# A nanobody against a Bacillaceae ferredoxin

The binder covers a surface of a Bacillaceae ferredoxin where two kinds of chemistry meet. Loops and a short helix form a largely nonpolar patch, and beside it lies an acidic edge lined with glutamates. The binder is a nanobody, a single antibody domain with three variable loops, CDR1 to CDR3. All structures and effects on binding described here are computed predictions, not laboratory measurements.

Target sequence: MMPYFTWVDKETCIACGLCGAIAENVFDYDDEGLAYGKLDCNKGTSPIPTEDEEEFMEAYESCPTESIKKQSSPYR

Starting nanobody: QVQLVESGGGLVQAGGSLRLSCAASGFTISDKYTYWYRQAPGKEREWVAAIEDSEGITRYADSVKGRFTISRDNAKNTVYLQMNSLKPEDTAVYYCNVIEIISRGRVNHYWGQGTQVTVSA

Here is the predicted structure of the unmutated complex.
Amino acid sequence: MMPYFTWVDKETCIACGLCGAIAENVFDYDDEGLAYGKLDCNKGTSPIPTEDEEEFMEAYESCPTESIKKQSSPYR
Amino acid sequence: QVQLVESGGGLVQAGGSLRLSCAASGFTISDKYTYWYRQAPGKEREWVAAIEDSEGITRYADSVKGRFTISRDNAKNTVYLQMNSLKPEDTAVYYCNVIEIISRGRVNHYWGQGTQVTVSA
Repeated sequence: MMPYFTWVDKETCIACGLCGAIAENVFDYDDEGLAYGKLDCNKGTSPIPTEDEEEFMEAYESCPTESIKKQSSPYR
Repeated sequence: QVQLVESGGGLVQAGGSLRLSCAASGFTISDKYTYWYRQAPGKEREWVAAIEDSEGITRYADSVKGRFTISRDNAKNTVYLQMNSLKPEDTAVYYCNVIEIISRGRVNHYWGQGTQVTVSA
């Protein structure tokens, strides 16, 4: 299975607190309450560990604004 | 058993108002995340408004800010969407979604059946 890479678009994130509550190993919040991918400082360059893929996918699918981005290769 | 039911949709002329209801049974809505979405024919579903868990903080999409208000009546276990100054582009099926976080990586999604809102020019 190919790994996923993720980052959060802070311009569309509504600071609802949902993604970190679902996937605390993948997401954290900045000082303004906006979510970010904590593995790599929101760069999208570190693969999500296999053990965290299920919680990541649940957060990704639950984000109301689709602010969590996902692809099977590293972002720049 | 466990159910979400949207109501309050209908046909209205531009500039009019409607209030949608999302009534929950079988679970408590006041400590969960509630979102309103809408989906127009041929378009992807889009988020409209949110009311957070017990804090009740509200959020709105830019397209509806100042016109729509989400609220919650915990005694009636119901979330409302007050829609004012309606425009033809607000025409869509409106869906209520409630997310219950059970534990890390485990959530329940509750969806209603949707209610049609049609705004004529």

Residues are numbered sequentially along each chain, without an antibody numbering scheme. At the start, the binder's Y33, Y35 and I99 rest on target L18, while Y35, Y37 and W47 gather around target P64. The binder's CDR2 lies along target I14 to C16, and its CDR3 reaches across I22 toward E24, E55 and E58. Each candidate is made from the running best and compared with it.

## A50P + G105A

The A50P + G105A form of the binder is predicted to grip the target less tightly. Originally, A50 in CDR2 only grazes target I14, and G105 in CDR3 makes a hydrogen bond, backbone to backbone, with target I22. The candidate has no reliably placed complex, so its contacts cannot be read. Both substitutions restrict backbone freedom, and either could be responsible. The starting design remains the running best.

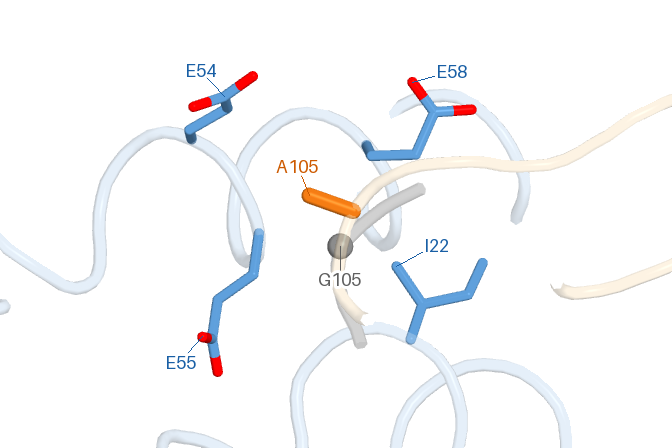
G105A near target I22, E54, E55 and E58, with the old side chain in gray, the new one in orange and target residues in blue. These views use one predicted model apiece and draw its polar contacts as dashes; only those that persist from model to model count as bonds in the text.

## I101V + H109K

In the I101V + H109K variant, the predicted interaction with the target is strengthened. Both positions lie in CDR3. I101 packs against target L18 and I22, whereas the shorter valine meets A21. H109 hydrogen-bonds to target E58 and S62; lysine keeps the bond to S62 and forms a salt bridge with E58. A dependable positive charge plausibly suits this acidic edge better than a mostly neutral histidine, although the two substitutions cannot be judged separately. Both are carried forward.

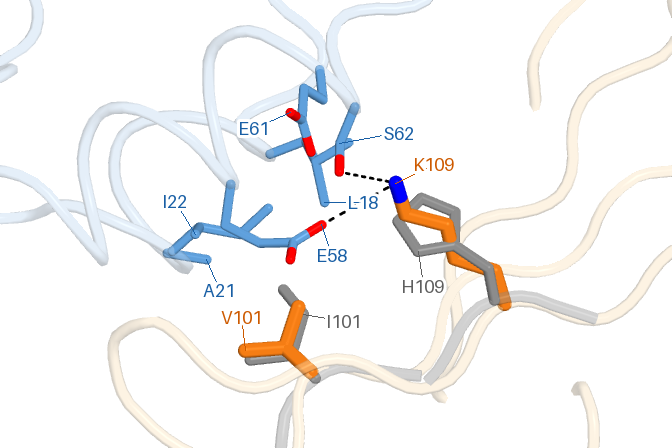
I101V and H109K with target L18, A21, I22, E58 and S62.

## Y35E + R104H

If the binder undergoes Y35E + R104H, its complex with the target is expected to form far less readily. Y35 in CDR1 lies against target L18 and P64, and R104 in CDR3 lies along E24 and E55, pairing its charge with E24. No trustworthy arrangement emerges for the candidate. Putting a carboxylate against nonpolar side chains is probably costly, and the pair also makes the binder more negative toward an acidic partner. Neither substitution is kept.

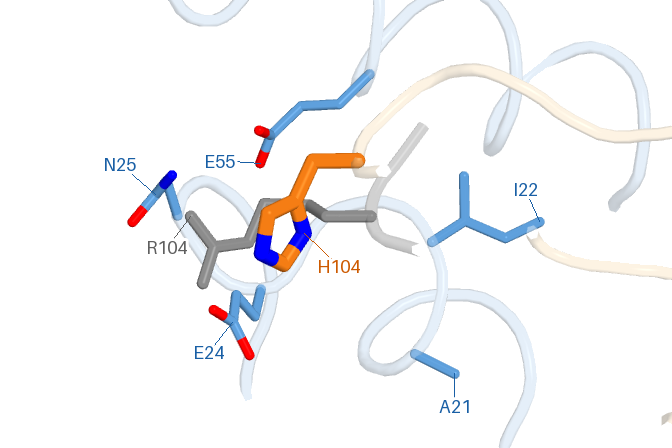
R104H near target E24, N25 and E55.

## G105F

The G105F form is predicted to hold the target far less tightly. The glycine's backbone bond to target I22 can no longer be confirmed, because the complex has no dependable geometry. Since this is the only substitution, position 105 itself is sensitive. Glycine may allow a close approach or a loop conformation that phenylalanine cannot. G105 stays.

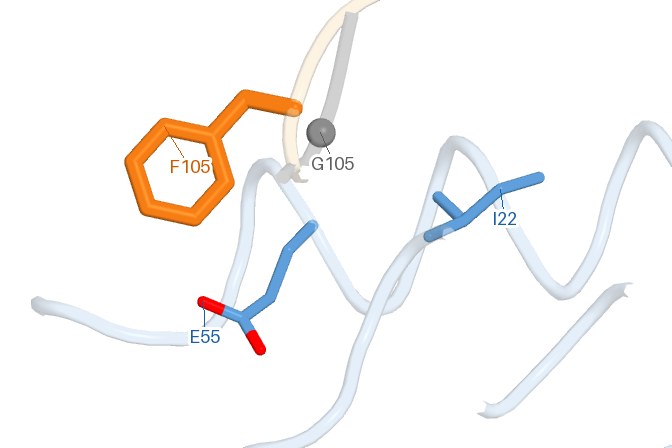
G105F beside target I22 and E55.

## Y33M

In the Y33M variant, the modelled interaction is essentially preserved. The tyrosine in CDR1 packs against target G17 and L18, while methionine only brushes C16, G17 and L18. The lighter contact has little apparent cost, suggesting that the ring contributes modestly. With no clear gain, the running best keeps Y33.

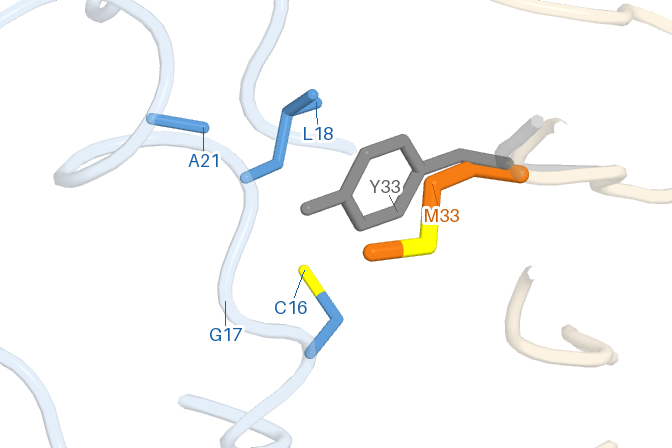
Y33M with target C16, G17, L18 and A21.

## E52L

With E52L, the complex is expected to form far more readily. The glutamate in CDR2 makes only glancing contact with target C16, whereas leucine packs against it. The likely benefit is twofold: a nonpolar side chain covers a nonpolar spot, and a negative charge disappears from the approach to an acidic protein. E52L joins the running best.

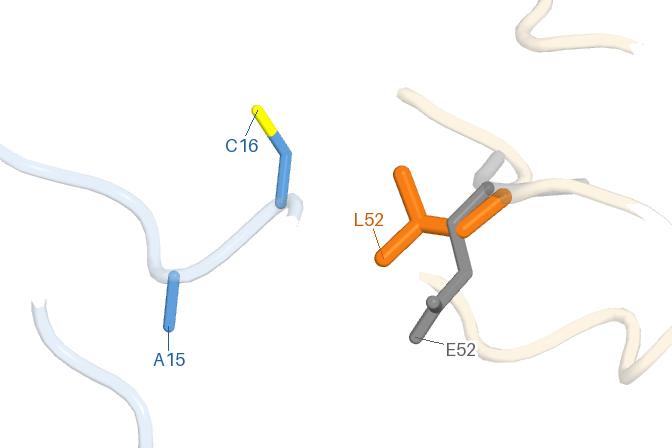
E52L next to target A15 and C16.

## A50T + L52Q

The A50T + L52Q form has a far looser predicted grip. Binder A50 has no persistent contact in the running best, and threonine only just reaches target I14 and C16. Glutamine at 52 still packs against C16 and adds hydrogen bonds to the backbone of A15 and C16. Such bonds need not help, because polar groups must give up water to make them. That would fit the advantage of leucine over glutamate, though T50 may share the blame. Both substitutions are dropped.

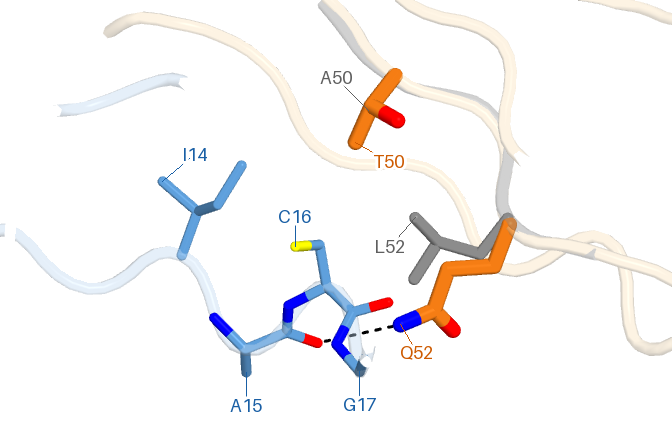
A50T and L52Q along target I14, A15, C16 and G17.

## Y33F

In the Y33F variant, the computed interaction is about as strong as before. Phenylalanine rests on target G17 and L18 just as tyrosine does, so the hydroxyl appears dispensable. Together with Y33M, this suggests a tolerant position. The running best is unchanged.

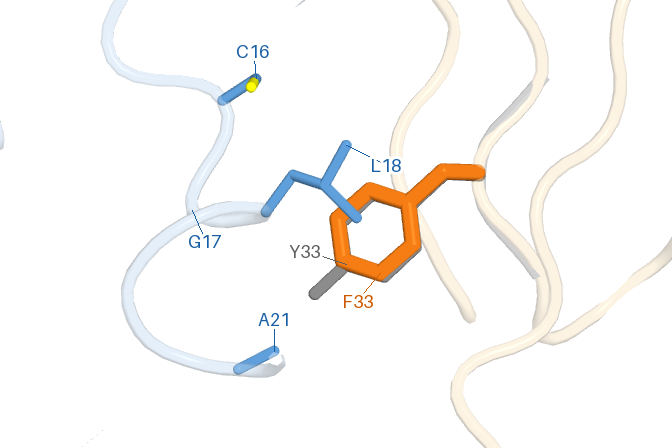
Y33F with target C16, G17, L18 and A21.

## I29V + D53G

If the binder undergoes I29V + D53G, the complex is predicted to form more readily. Neither position 29 in CDR1 nor position 53 in CDR2 has a lasting contact with the target, before or after. Elsewhere, binder K109 gains packing against target S62, but the contacts do not really explain the improvement. Removing a negative charge or letting the loops settle differently may contribute. Both substitutions are carried forward.

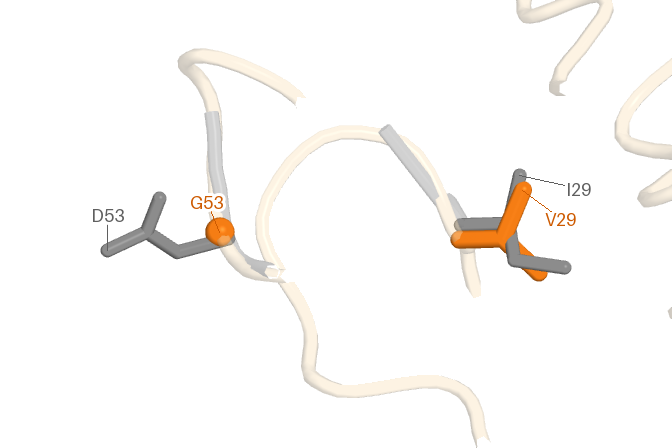
I29V and D53G, with no target residue close enough to be drawn.

## R104L

The R104L form is predicted to grip the target about as tightly. Arginine packs against target E24 and E55 and forms salt bridges with them; leucine retains only the packing on E24. Binder K109 also loses its packing on S62. The salt bridges thus seem to offer little net benefit, perhaps because water competes well for these charges. R104 is retained.

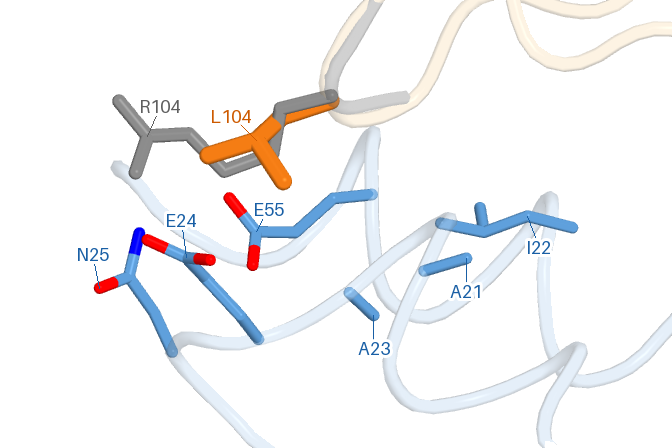
R104L near target E24, N25 and E55.

## G105R

In the G105R variant, the predicted interaction is greatly weakened. The arginine packs against target E55 and forms a salt bridge with it, but the backbone bond to I22 is gone. Binder R104 also stops packing on E55, and K109 on S62. A complementary charge apparently cannot make up for disturbing the way CDR3 sits. The substitution is discarded.

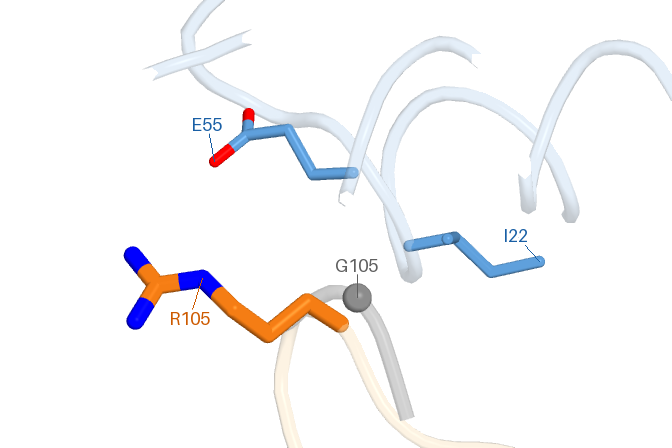
G105R beside target I22 and E55.

## G105M

With G105M, the complex is expected to form far less readily. Methionine likewise trades the backbone bond to target I22 for contact with E55, and binder K109 loses its packing on S62. Aromatic, charged and flexible nonpolar side chains all fare poorly here, which points to a need for glycine's small size or backbone freedom. The running best keeps it.

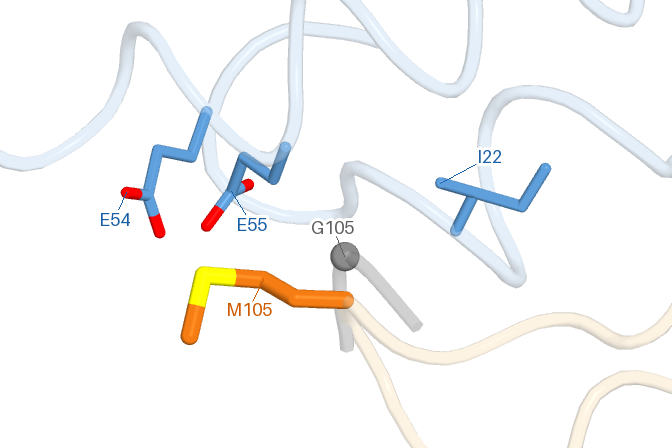
G105M with target I22, E54 and E55.

## L52E + K109N

The L52E + K109N form is predicted to grip far less tightly. The restored glutamate packs against target C16 and hydrogen-bonds to the backbone of G17, while binder Y33 gains contact with G17. Asparagine at 109 has no stable contact, giving up the lysine's salt bridge to E58 and its hold on S62. The earlier E52L result suggests that the reversal alone is costly, so the share due to K109N is uncertain. Neither is adopted.

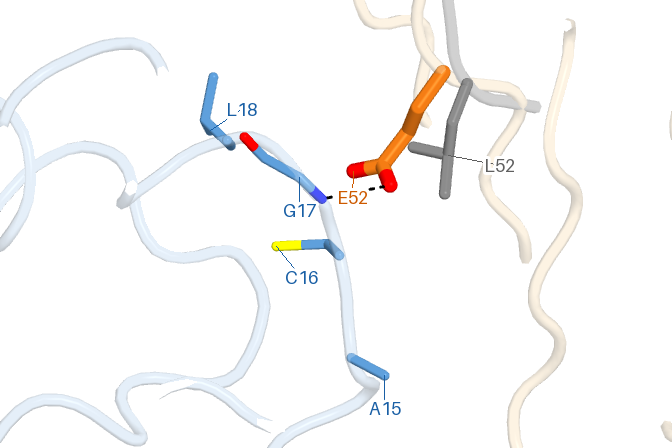
L52E near target A15, C16, G17 and L18.

## R104P + G105L

In the R104P + G105L variant, the modelled interaction is much weaker. Proline touches target E55 but lacks the arginine's salt bridges, and leucine lies against E54 and E55 without the backbone bond to I22. Binder V101 gains contact with I22, while K109 loses its packing on S62. Losing the glycine could be explanation enough, although proline may further constrain the loop. The running best stands.

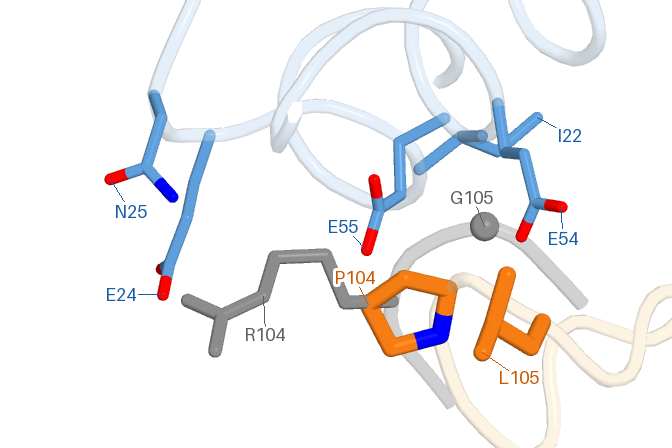
R104P and G105L with target I22, E24, E54 and E55.

## Y33I + G105L

If the binder undergoes Y33I + G105L, the complex is predicted to form far less readily. Isoleucine keeps the tyrosine's contact with target L18, while leucine at 105 meets E55 and forfeits the bond to I22. Binder V101 loses contact with A21, and R59 loses its hydrogen bond to the A15 backbone. Earlier candidates make G105L the likelier cause, though Y33I is not tested alone. Both are set aside.

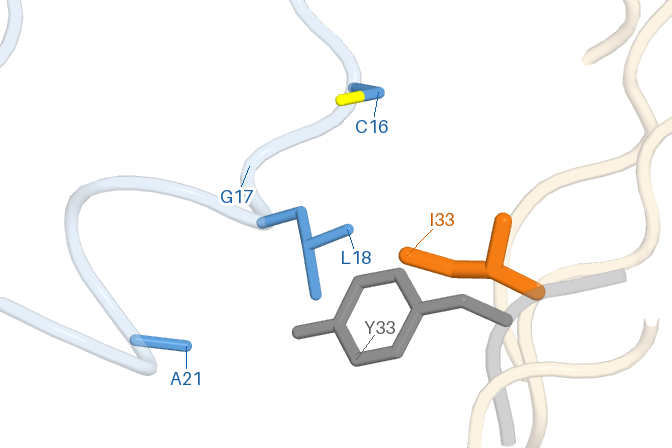
Y33I with target C16, G17, L18 and A21.

## R59M + V107I

The R59M + V107I form has a far weaker predicted hold on the target. R59 in CDR2 packs against target I14 and hydrogen-bonds to the backbone of I14 and A15. Methionine spreads over I14, A15 and C16 but cannot supply those bonds. In CDR3, isoleucine at 107 contacts target I22 and E58 as valine does, yet nearby K109 loses its salt bridge to E58 and its packing on S62. Lost bonds and charge at 59, crowding at 107, or both could be responsible. Neither substitution is kept.

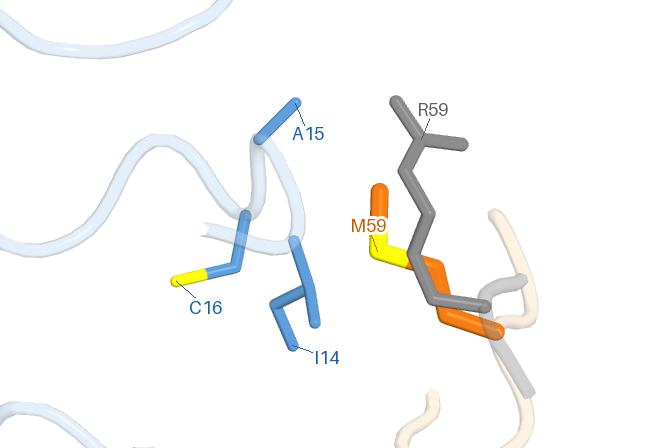
R59M along target I14, A15 and C16.

## What this target wants from a binder

The best design overall carries I29V + E52L + D53G + I101V + H109K. It is predicted to bind far better than the starting nanobody, and its interface is modelled with confidence.

Final nanobody: QVQLVESGGGLVQAGGSLRLSCAASGFTVSDKYTYWYRQAPGKEREWVAAILGSEGITRYADSVKGRFTISRDNAKNTVYLQMNSLKPEDTAVYYCNVIEVISRGRVNKYWGQGTQVTVSA

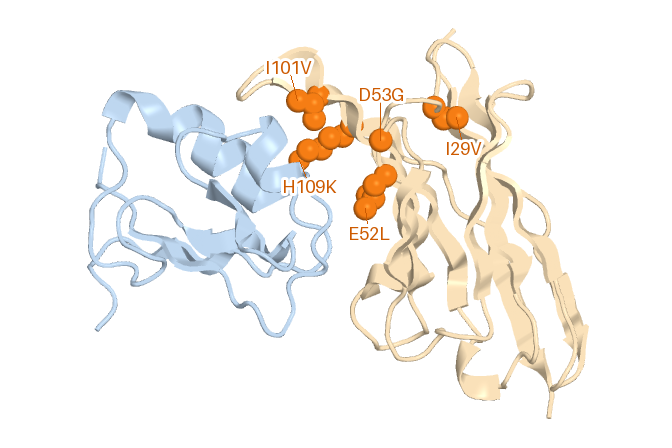
The final complex, with the target in pale blue, the binder in pale orange and the side chains that differ from the start as orange spheres.

The predictions favor nonpolar cover for the target's nonpolar patch. The clearest case is leucine at binder position 52, against target C16. Binder Y35, Y37, W47 and I99 cover target I14, L18, P64 and T65, although none is varied alone, and V101 and V107 rest on A21 and I22. Position 33 accepts tyrosine, phenylalanine or methionine about equally.

They also favor glycine at binder position 105, whose backbone bonds to target I22; every candidate replacing it fares worse. Lysine at 109, facing target E58 and S62, and arginine at 59, facing the I14 and A15 backbone, appear worth keeping, though the evidence comes from paired substitutions. The same caution applies to V29 and G53, which lie outside the contact surface. Position 104 takes leucine about as well as arginine.

The features to avoid, according to the predictions, are a side chain at 105, glutamate at 52, and probably other polar or acidic groups against the nonpolar patch. An added hydrogen bond or salt bridge is no assurance of better predicted binding when it displaces nonpolar packing or the backbone contact of CDR3.